# Substitutions in a minibinder against an Arthrobacter Hsp90 ATPase activator homologue

The target was the Activator of Hsp90 ATPase homologue 1/2-like C-terminal domain-containing protein from Arthrobacter: MDDELPDDGEDFLHMVRDLPSGPSAIYSAWIDLAGITAWWGAEGFIVPPDRVSANQHEGGDYQACMVNTVTGDEVWWGGEYRILDPPRQFEVTQQWRHADGSPAGPVRVINVMLEPLQIPEDEAITRMTFREGPFSEDKLLRGHEATWNQSFSRLAGYLARRGGRQ

The starting design was an 81-residue helical minibinder: SRLFAIVFEALLTLEAFVDDVEDPDVRELALDIIEELRRGSVDDPEDRRRLRRKLERFLEAADPDEDFSRAVRRLKREMFG

Predicted starting complex, target first:
């Protein structure tokens, strides 16, 4: 089974994290509205639930908005679900958009694969393999990497609160 | 607008590289740019003028070969020509 993105060499960001949850919980954290609004936002931004739309099937469109809490500036993004294979894998396209849904930036692909390393729920650990690309410049890739490092820390906290005794 | 996406991507990039700015006085200018991007609006002409001045001040002082400096030049070009 070959679910990997096309390999364009060093134009793709690749990150691996071992997370303290089962693969279904992690999959839901990425896909469900609760997760999108809880951990996706950048520092200083919120993701309003009423500005998220998601037609969650292969070929369906999704769109969301981050709002700068100081200035009110809006950053929209969206894309298309390409693969929805719960709980093992999903793949989406992603691009910046204007508020009306028209393109405002290049299209990138995000692929997430989830491999369980331990099975019991209270000891569940899942290896998340994250890929994003292509990037036209290495510095954009590195900026995204740094941001995803911070976001994955928030994801781990979100999962811990949903997974048990917090 | 496209400027909001440009500014947001620039903020991500600049935050990633700010710790690589070696000179403390230049790093203070770099941090000032990051704060401006977080608090200023691209729709406000005064905020845009203030941002431009901060980008120019940083570039006069900075090592042009640092990744932060390259990201600042790209942002300046994208926003102001």
């Amino acid at each position: 089974m070959d679910d990997e993105l096309p390999d364009d060499g060093e134009d793709f960001l690749h990150m691996v994290r071992d997370l303290p949850s089962g693969p279904s919980a992690i999959y839901s954290a990425w896909i469900d509205l609760a997760g999108i609004t809880a951990w996706w936002g950048a520092e200083g931004f919120i993701v309003p639930p009423d500005r998220v739309s998601a037609n969650q099937h292969e070929g369906g469109d999704y769109q969301a908005c981050m709002v700068n809490t100081v200035t009110g500036d809006e950053v929209w993004w969206g894309g298309e679900y390409r693969i929805l294979d719960p709980p093992r894998q999903f793949e989406v396209t992603q691009q910046w958009r204007h508020a009306d849904g028209s393109p405002a930036g290049p299209v990138r692909v995000i692929n997430v694969m989830l491999e369980p390393l331990q099975i019991p729920e209270d000891e569940a650990i899942t290896r998340m393999t994250f890929r994003e690309g292509p990037f036209s410049e290495d510095k954009l890739l590195r900026g995204h990497e740094a941001t995803w490092n911070q976001s994955f820390s928030r994801l781990a906290g979100y999962l811990a609160r949903r997974g048990g005794r917090q | 607008s496209r400027l909001f996406a440009i500014v947001f991507e620039a903020l991500l990039t600049l935050e990633a590289f700010v710790d690589d700015v070696e000179d403390p006085d230049v790093r203070e200018l770099a941090l000032d740019i990051i704060e401006e991007l977080r608090r200023g609006s691209v729709d406000d002409p005064e905020d845009r003028r203030r941002l431009r001045r901060k980008l120019e001040r940083f570039l006069e002082a900075a090592d042009p070969d640092e990744d932060f400096s390259r990201a600042v030049r790209r942002l300046k070009r994208e926003m102001f020509g």

All structures and outcomes described here were predicted computationally, and though plausible, none was verified by experiment.

The site combined a hydrophobic patch (target Ala42, Phe45, Met66, Val75 and Trp96), a helical stretch from Lys139 to Thr147, and a polar edge around Asn68, Thr71 and Asp73. From the binder's first helix, Phe8 lay against the patch, while Glu9 hydrogen-bonded to target Trp96 and His144 and formed a salt bridge with Arg108. Binder Leu12, Thr13 and Phe17 met the target helix, and binder Phe4, Arg38 and Ser41 met the polar edge. Each variant was made from, and compared with, the best design so far, called the template.

Variant 1. In simulations of the complex, the F8V/E9I variant was predicted to bind less favorably than the template. Valine offered the target's hydrophobic patch less surface than Phe8 had, and isoleucine could supply neither the hydrogen bonds nor the charge of Glu9. The binder could not be placed reliably, so these explanations were inferred from the old contacts, and the cost could not be divided between the substitutions.

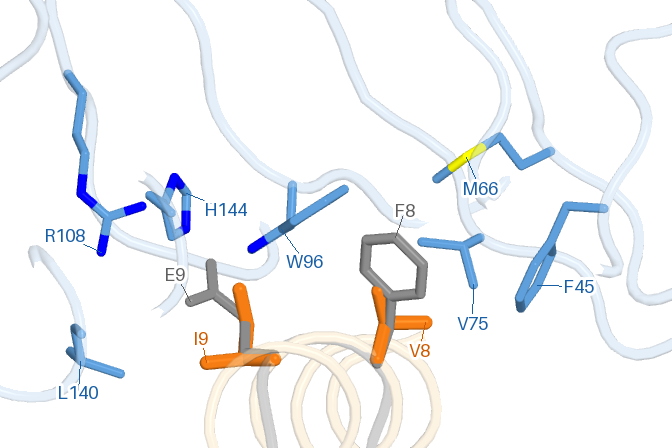
F8V/E9I overlaid on the template's pose near target Phe45, Trp96, Arg108 and His144, with old side chains gray, new ones orange and target residues blue. Dashes in these pictures mark polar contacts in a single prediction; the description keeps to bonds found in a majority of the models.

Variant 2. The computed verdict on F8H/A16E was reduced binding. Histidine kept a ring at binder position 8, but a smaller, more polar one, probably ill suited to target Phe45 and Met66. Glutamate added length and charge where binder Ala16 had only grazed target Arg142, Gly143 and Ala146. No dependable arrangement of the complex emerged, and either substitution could have been responsible.

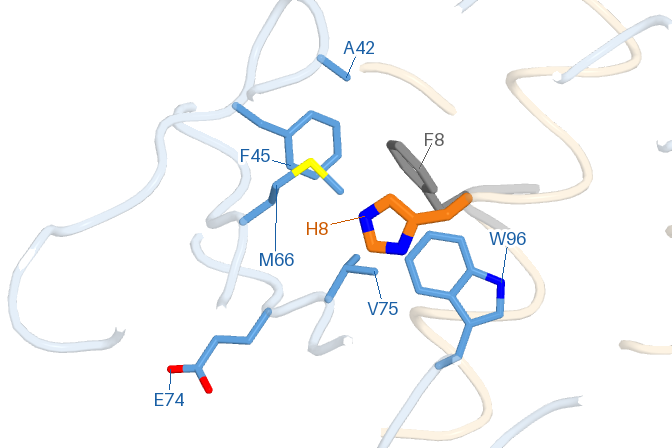
F8H overlaid on the template's pose, beside target Phe45, Met66, Val75 and Trp96.

Variant 3. The sequence containing R70K/R74L was predicted to bind about as tightly as the template, which stayed in place. On the binder's fourth helix, Arg70 had brushed target Lys139, whereas Lys70 made no lasting contact. Leu74 gave up the salt bridge from Arg74 to target Glu137 and only skimmed Glu137 and Lys139. That bridge apparently contributed little, as is common for charge pairs that compete with water.

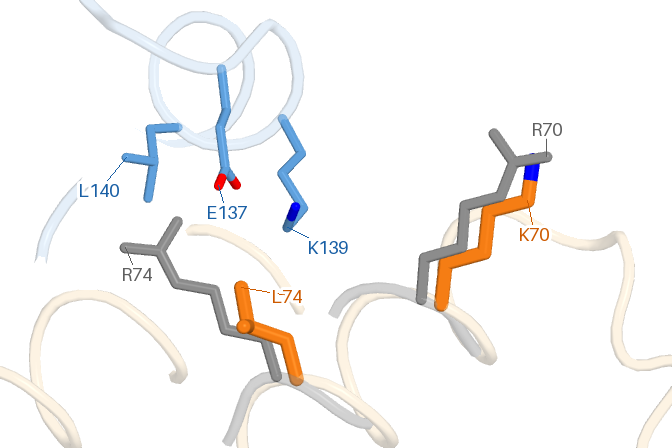
R70K/R74L with target Glu137, Lys139 and Leu140.

Variant 4. In the modelled complex, the F4G/E9R variant was expected to bind less favorably than the template. Binder Phe4 had rested against target Asp73 and Glu74, and glycine removed that side chain while probably loosening the helix. Arginine reversed the charge at binder position 9, where it might repel target Arg108. Without a trustworthy pose, neither explanation could be checked.

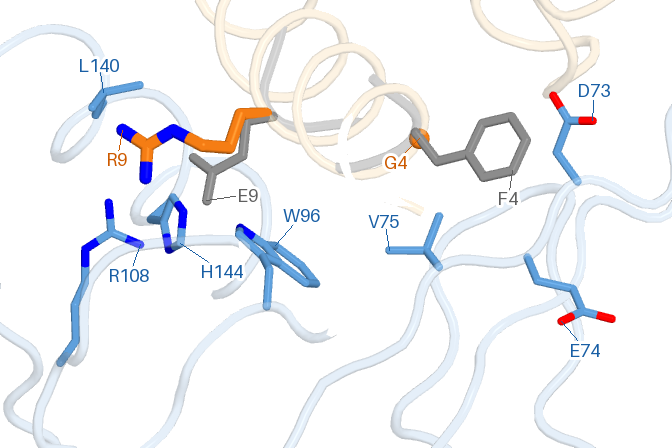
F4G/E9R overlaid on the template's pose, with target Asp73, Glu74, Trp96 and Arg108.

Variant 5. The predicted verdict on F8V was reduced binding. Here binder Glu9 was intact, so replacing Phe8 alone was enough to leave the binder without a well-defined position. Valine is hydrophobic too, but it was probably too short to span the target surface from Ala42 and Phe45 to Met66, Val75 and Trp96. The starting design remained the template.

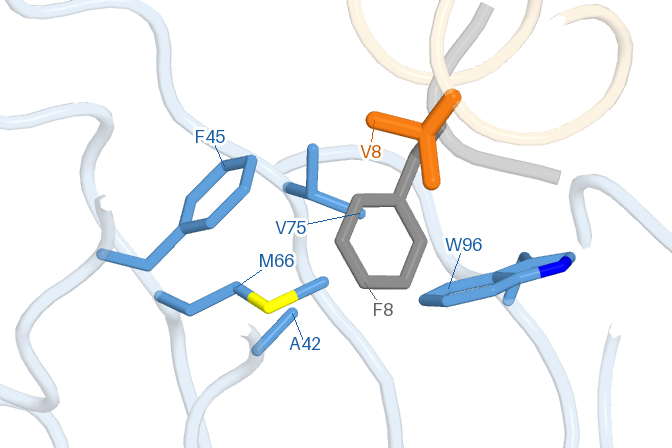
F8V among target Ala42, Phe45, Met66, Val75 and Trp96.

Variant 6. The sequence containing R2S was predicted to bind more tightly. Position 2 sat in the loop at the binder's amino terminus, where arginine and serine alike made only glancing contact with target His98 and Ala104. The contacts therefore did not explain the gain. R2S was carried into the template.

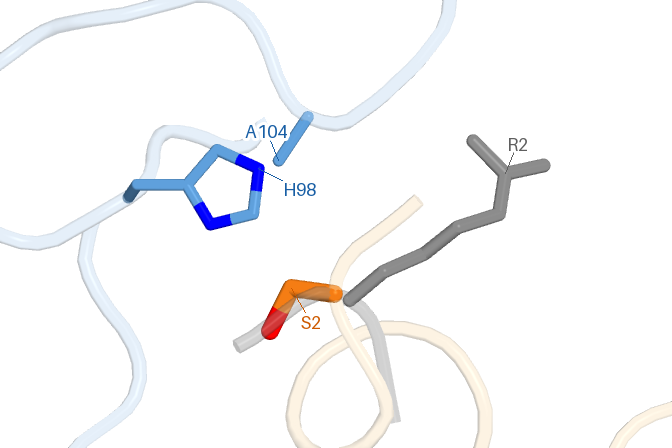
R2S near target His98 and Ala104.

Variant 7. In simulations, the L12I/F17L variant was predicted to bind far more favorably than the template. Binder Leu12 had leaned on target Thr147, whereas Ile12 settled against Gly143 and His144, and binder Leu17 kept the contact that Phe17 had made with target Lys139. Glycine leaves a helix's backbone exposed, and isoleucine, which branches close to its own backbone, may have fitted that shallow surface better. Nearby, binder Ala16 gained a backbone hydrogen bond to target Arg142, and binder Glu9 shifted its packing from target Trp96 to Leu140. Binder Phe4 also picked up target Glu74, while binder Arg39 drew back from target Val70. Neither substitution could be credited alone, and both entered the template.

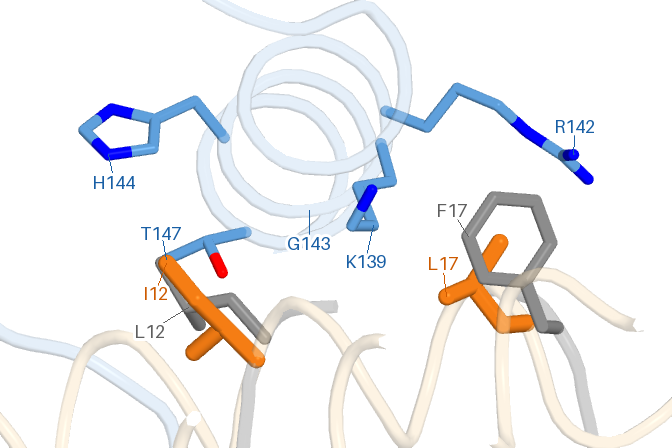
L12I/F17L with target Lys139, Gly143, His144 and Thr147.

Variant 8. For A16Q, the computed verdict was reduced binding. Binder Ala16 had nestled against target Arg142 and made a backbone hydrogen bond to it, but Gln16 only brushed Arg142, Gly143 and Ala146. The salt bridge from binder Asp20 to target Arg142 disappeared, as did the contact of binder Phe8 with target Val75, although binder Glu9 regained its packing against target Trp96. A long polar side chain seemed a poor fit so close to the target helix, and the template kept alanine.

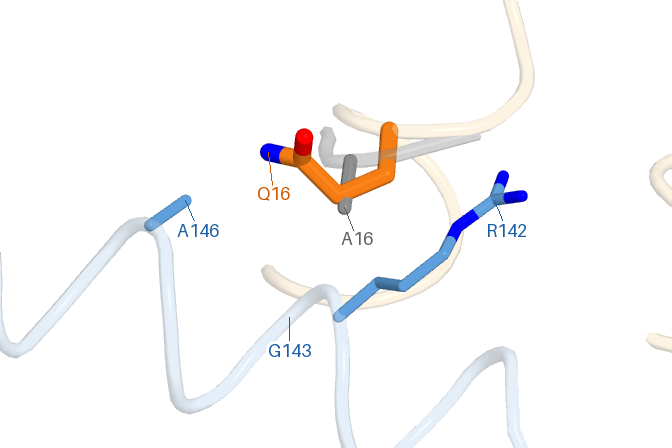
A16Q beside target Arg142, Gly143 and Ala146.

Variant 9. The sequence containing R39K/A71E was predicted to bind the target more tightly. On the binder's fourth helix, Ala71 had simply touched target Lys139, whereas Glu71 formed a salt bridge with it. On the second helix, Lys39 stayed as marginal to target Val70 and Thr71 as Arg39 had been. The new charge pair offered a plausible explanation, but its effect was not isolated. Both substitutions were carried forward.

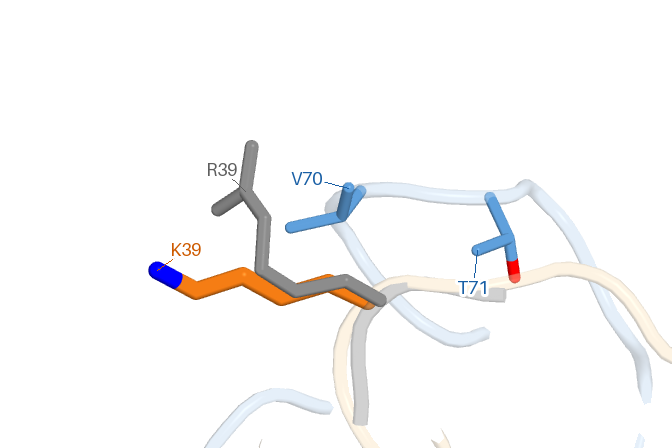
R39K near target Val70 and Thr71.

Variant 10. In the simulated complex, the A16V/K39R variant was predicted to bind about as favorably as the template. Binder Val16 covered target Arg142 and Gly143 but lacked alanine's backbone hydrogen bond, and binder Arg39 remained at the fringe of target Val70 and Thr71. Binder Glu9 gained packing against target Trp96, while binder Asp20 lost its bridge to target Arg142 and binder Arg38 lost a hydrogen bond to the backbone of target Glu43. Gains and losses may have cancelled, and the template was unchanged.

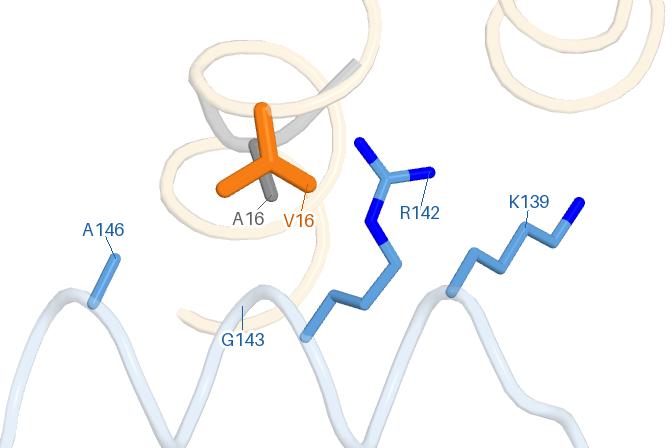
A16V with target Lys139, Arg142, Gly143 and Ala146.

Variant 11. The predicted verdict on F8V, now made in the current template, was greatly reduced binding. Binder Phe8 had still occupied the target's hydrophobic patch, and with valine there the binder again found no reliable placement. The improvements accumulated elsewhere evidently could not make up for the missing aromatic ring.

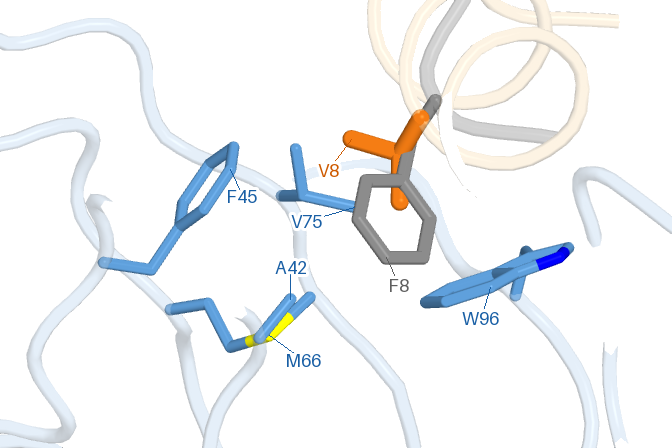
F8V beside target Ala42, Phe45, Met66, Val75 and Trp96.

Variant 12. The sequence containing F8N/E9L was predicted to bind far more loosely. Asparagine put a small polar amide where binder Phe8 had met nonpolar surface. Leucine might have preserved the contact of binder Glu9 with target Leu140, but its side chain could not accept hydrogen bonds from Trp96 or His144. Both positions thus seemed chemically mismatched, though the complex was too uncertain to show new contacts.

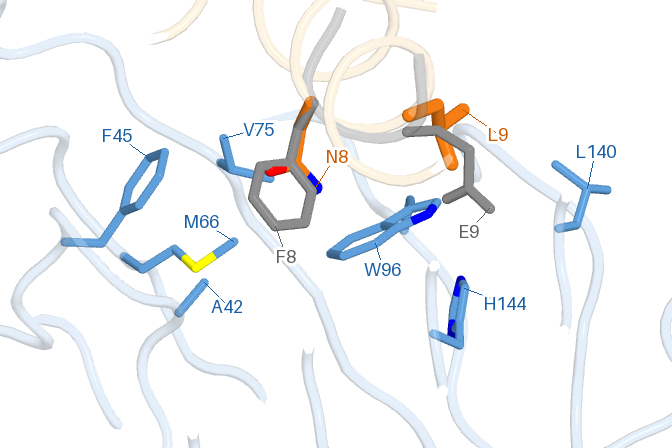
F8N/E9L overlaid on the template's pose, with target Phe45, Met66, Trp96, Leu140 and His144.

Variant 13. In simulations, the A16V/G40S variant was predicted to bind more favorably than the template. Binder Val16 again traded the backbone hydrogen bond for packing across target Arg142 and Gly143. In a binder loop, Ser40 made only slight contact with target Thr71 and Asp73, as Gly40 had. Binder Glu9 gained packing against target Trp96, but binder Phe8 lost target Val75, binder Asp20 lost its salt bridge, and binder Glu71 came near the like charge of target Glu137. The contacts did not clearly explain why this pair fared better than A16V/K39R, and Ser40 or the retained Lys39 could have mattered. Both substitutions joined the template.

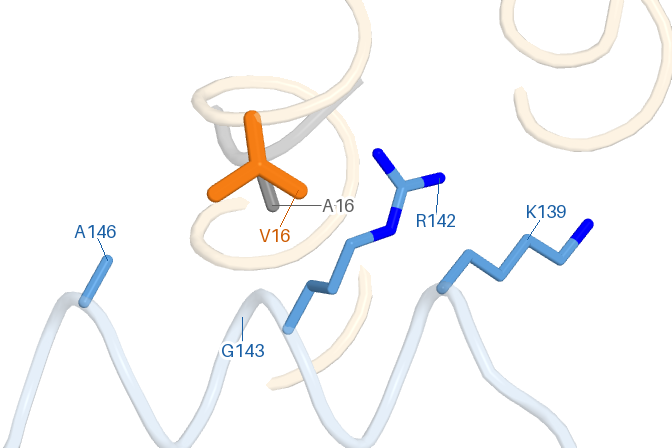
A16V against target Lys139, Arg142, Gly143 and Ala146.

Variant 14. The computed verdict on F8A/D67W was sharply reduced binding. Alanine left only a methyl group where binder Phe8 had contacted target Ala42, Phe45, Met66 and Trp96. Tryptophan added bulk on the fourth helix, where binder Asp67 had scarcely reached target Lys139. No convincing pose was found. The F8V results made loss of the ring the likelier cause, although a cost from Trp67 could not be excluded.

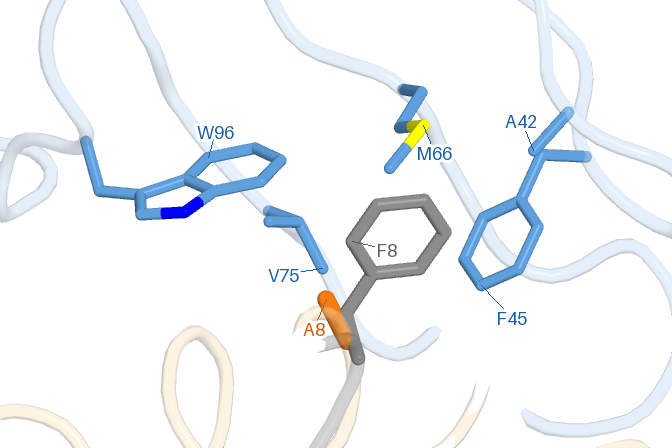
F8A among target Ala42, Phe45, Met66, Val75 and Trp96.

Variant 15. The sequence containing V16S was predicted to bind more loosely. Binder Ser16 stayed against target Arg142 and recovered the backbone hydrogen bond, but no longer covered Gly143. The bridge from binder Asp20 to target Arg142 returned, binder Phe8 regained target Val75, and binder Glu71 was no longer close to target Glu137. These changes looked favorable, yet the single substitution lost ground, suggesting that valine's nonpolar fit was worth more than the restored interactions. The template kept Val16.

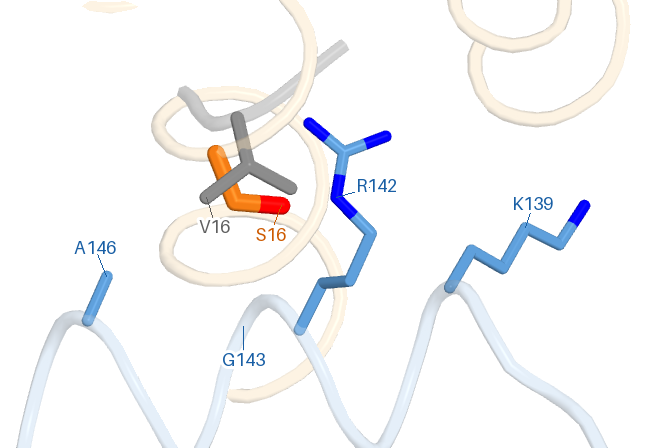
V16S with target Lys139, Arg142, Gly143 and Ala146.

Variant 16. In the modelled complex, the F8A/E9S variant was expected to bind far less favorably than the template. The binder adopted a different pose, in which Ala8 touched only target Phe45 and Ser9 hydrogen-bonded to target Asn68. The links from binder Glu9 to target Trp96, Arg108, Leu140 and His144 were gone. Shortening both side chains probably removed the anchors that had positioned the first helix.

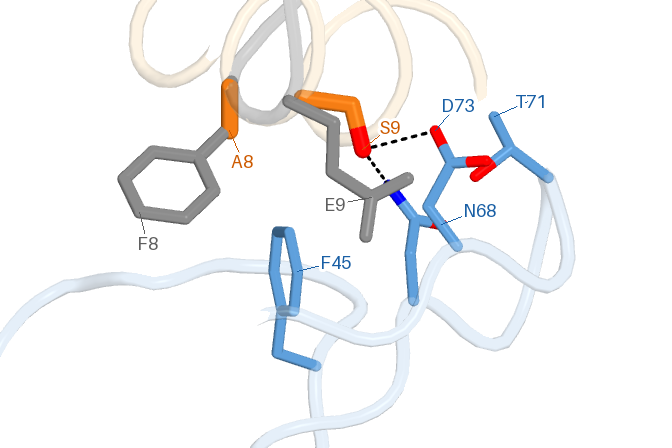
F8A/E9S with the template overlaid on the variant's pose, near target Phe45, Asn68, Thr71 and Asp73.

The best design overall was variant 13, which carried R2S/L12I/A16V/F17L/R39K/G40S/A71E and was predicted to bind far better than the start, through a confidently modelled interface: SSLFAIVFEALITLEVLVDDVEDPDVRELALDIIEELRKSSVDDPEDRRRLRRKLERFLEAADPDEDFSREVRRLKREMFG

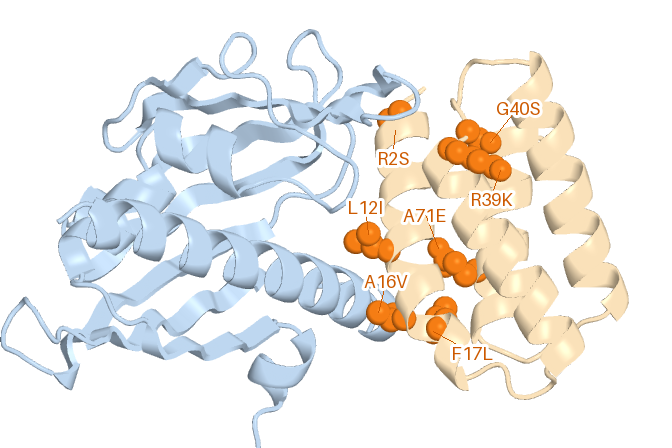
The whole final complex, with the target pale blue, the binder pale orange and side chains that differ from the start as orange spheres.

Taken together, the predictions favored an interface carried by the binder's first helix. Position 8 called for a large aromatic side chain, here phenylalanine, against target Phe45, Met66 and Trp96. Glutamate at binder position 9 suited target Trp96, Arg108 and His144, although it was never replaced alone. Along the target helix, the predictions preferred aliphatic binder residues: Ile12 and Val16 around target Gly143, and Leu17 against target Lys139. Binder Arg38, Ser41 and Val42 supplied hydrogen bonds at the polar edge, and serine was favored over arginine at position 2. An acidic residue at binder position 71 complemented target Lys139, though its benefit was seen only alongside Lys39.

The predictions argued against smaller or more polar residues at binder position 8, against glutamine or serine at position 16 and, less directly, against removing or reversing the charge at position 9. They also discouraged giving up close nonpolar packing for the sake of an extra hydrogen bond or peripheral salt bridge.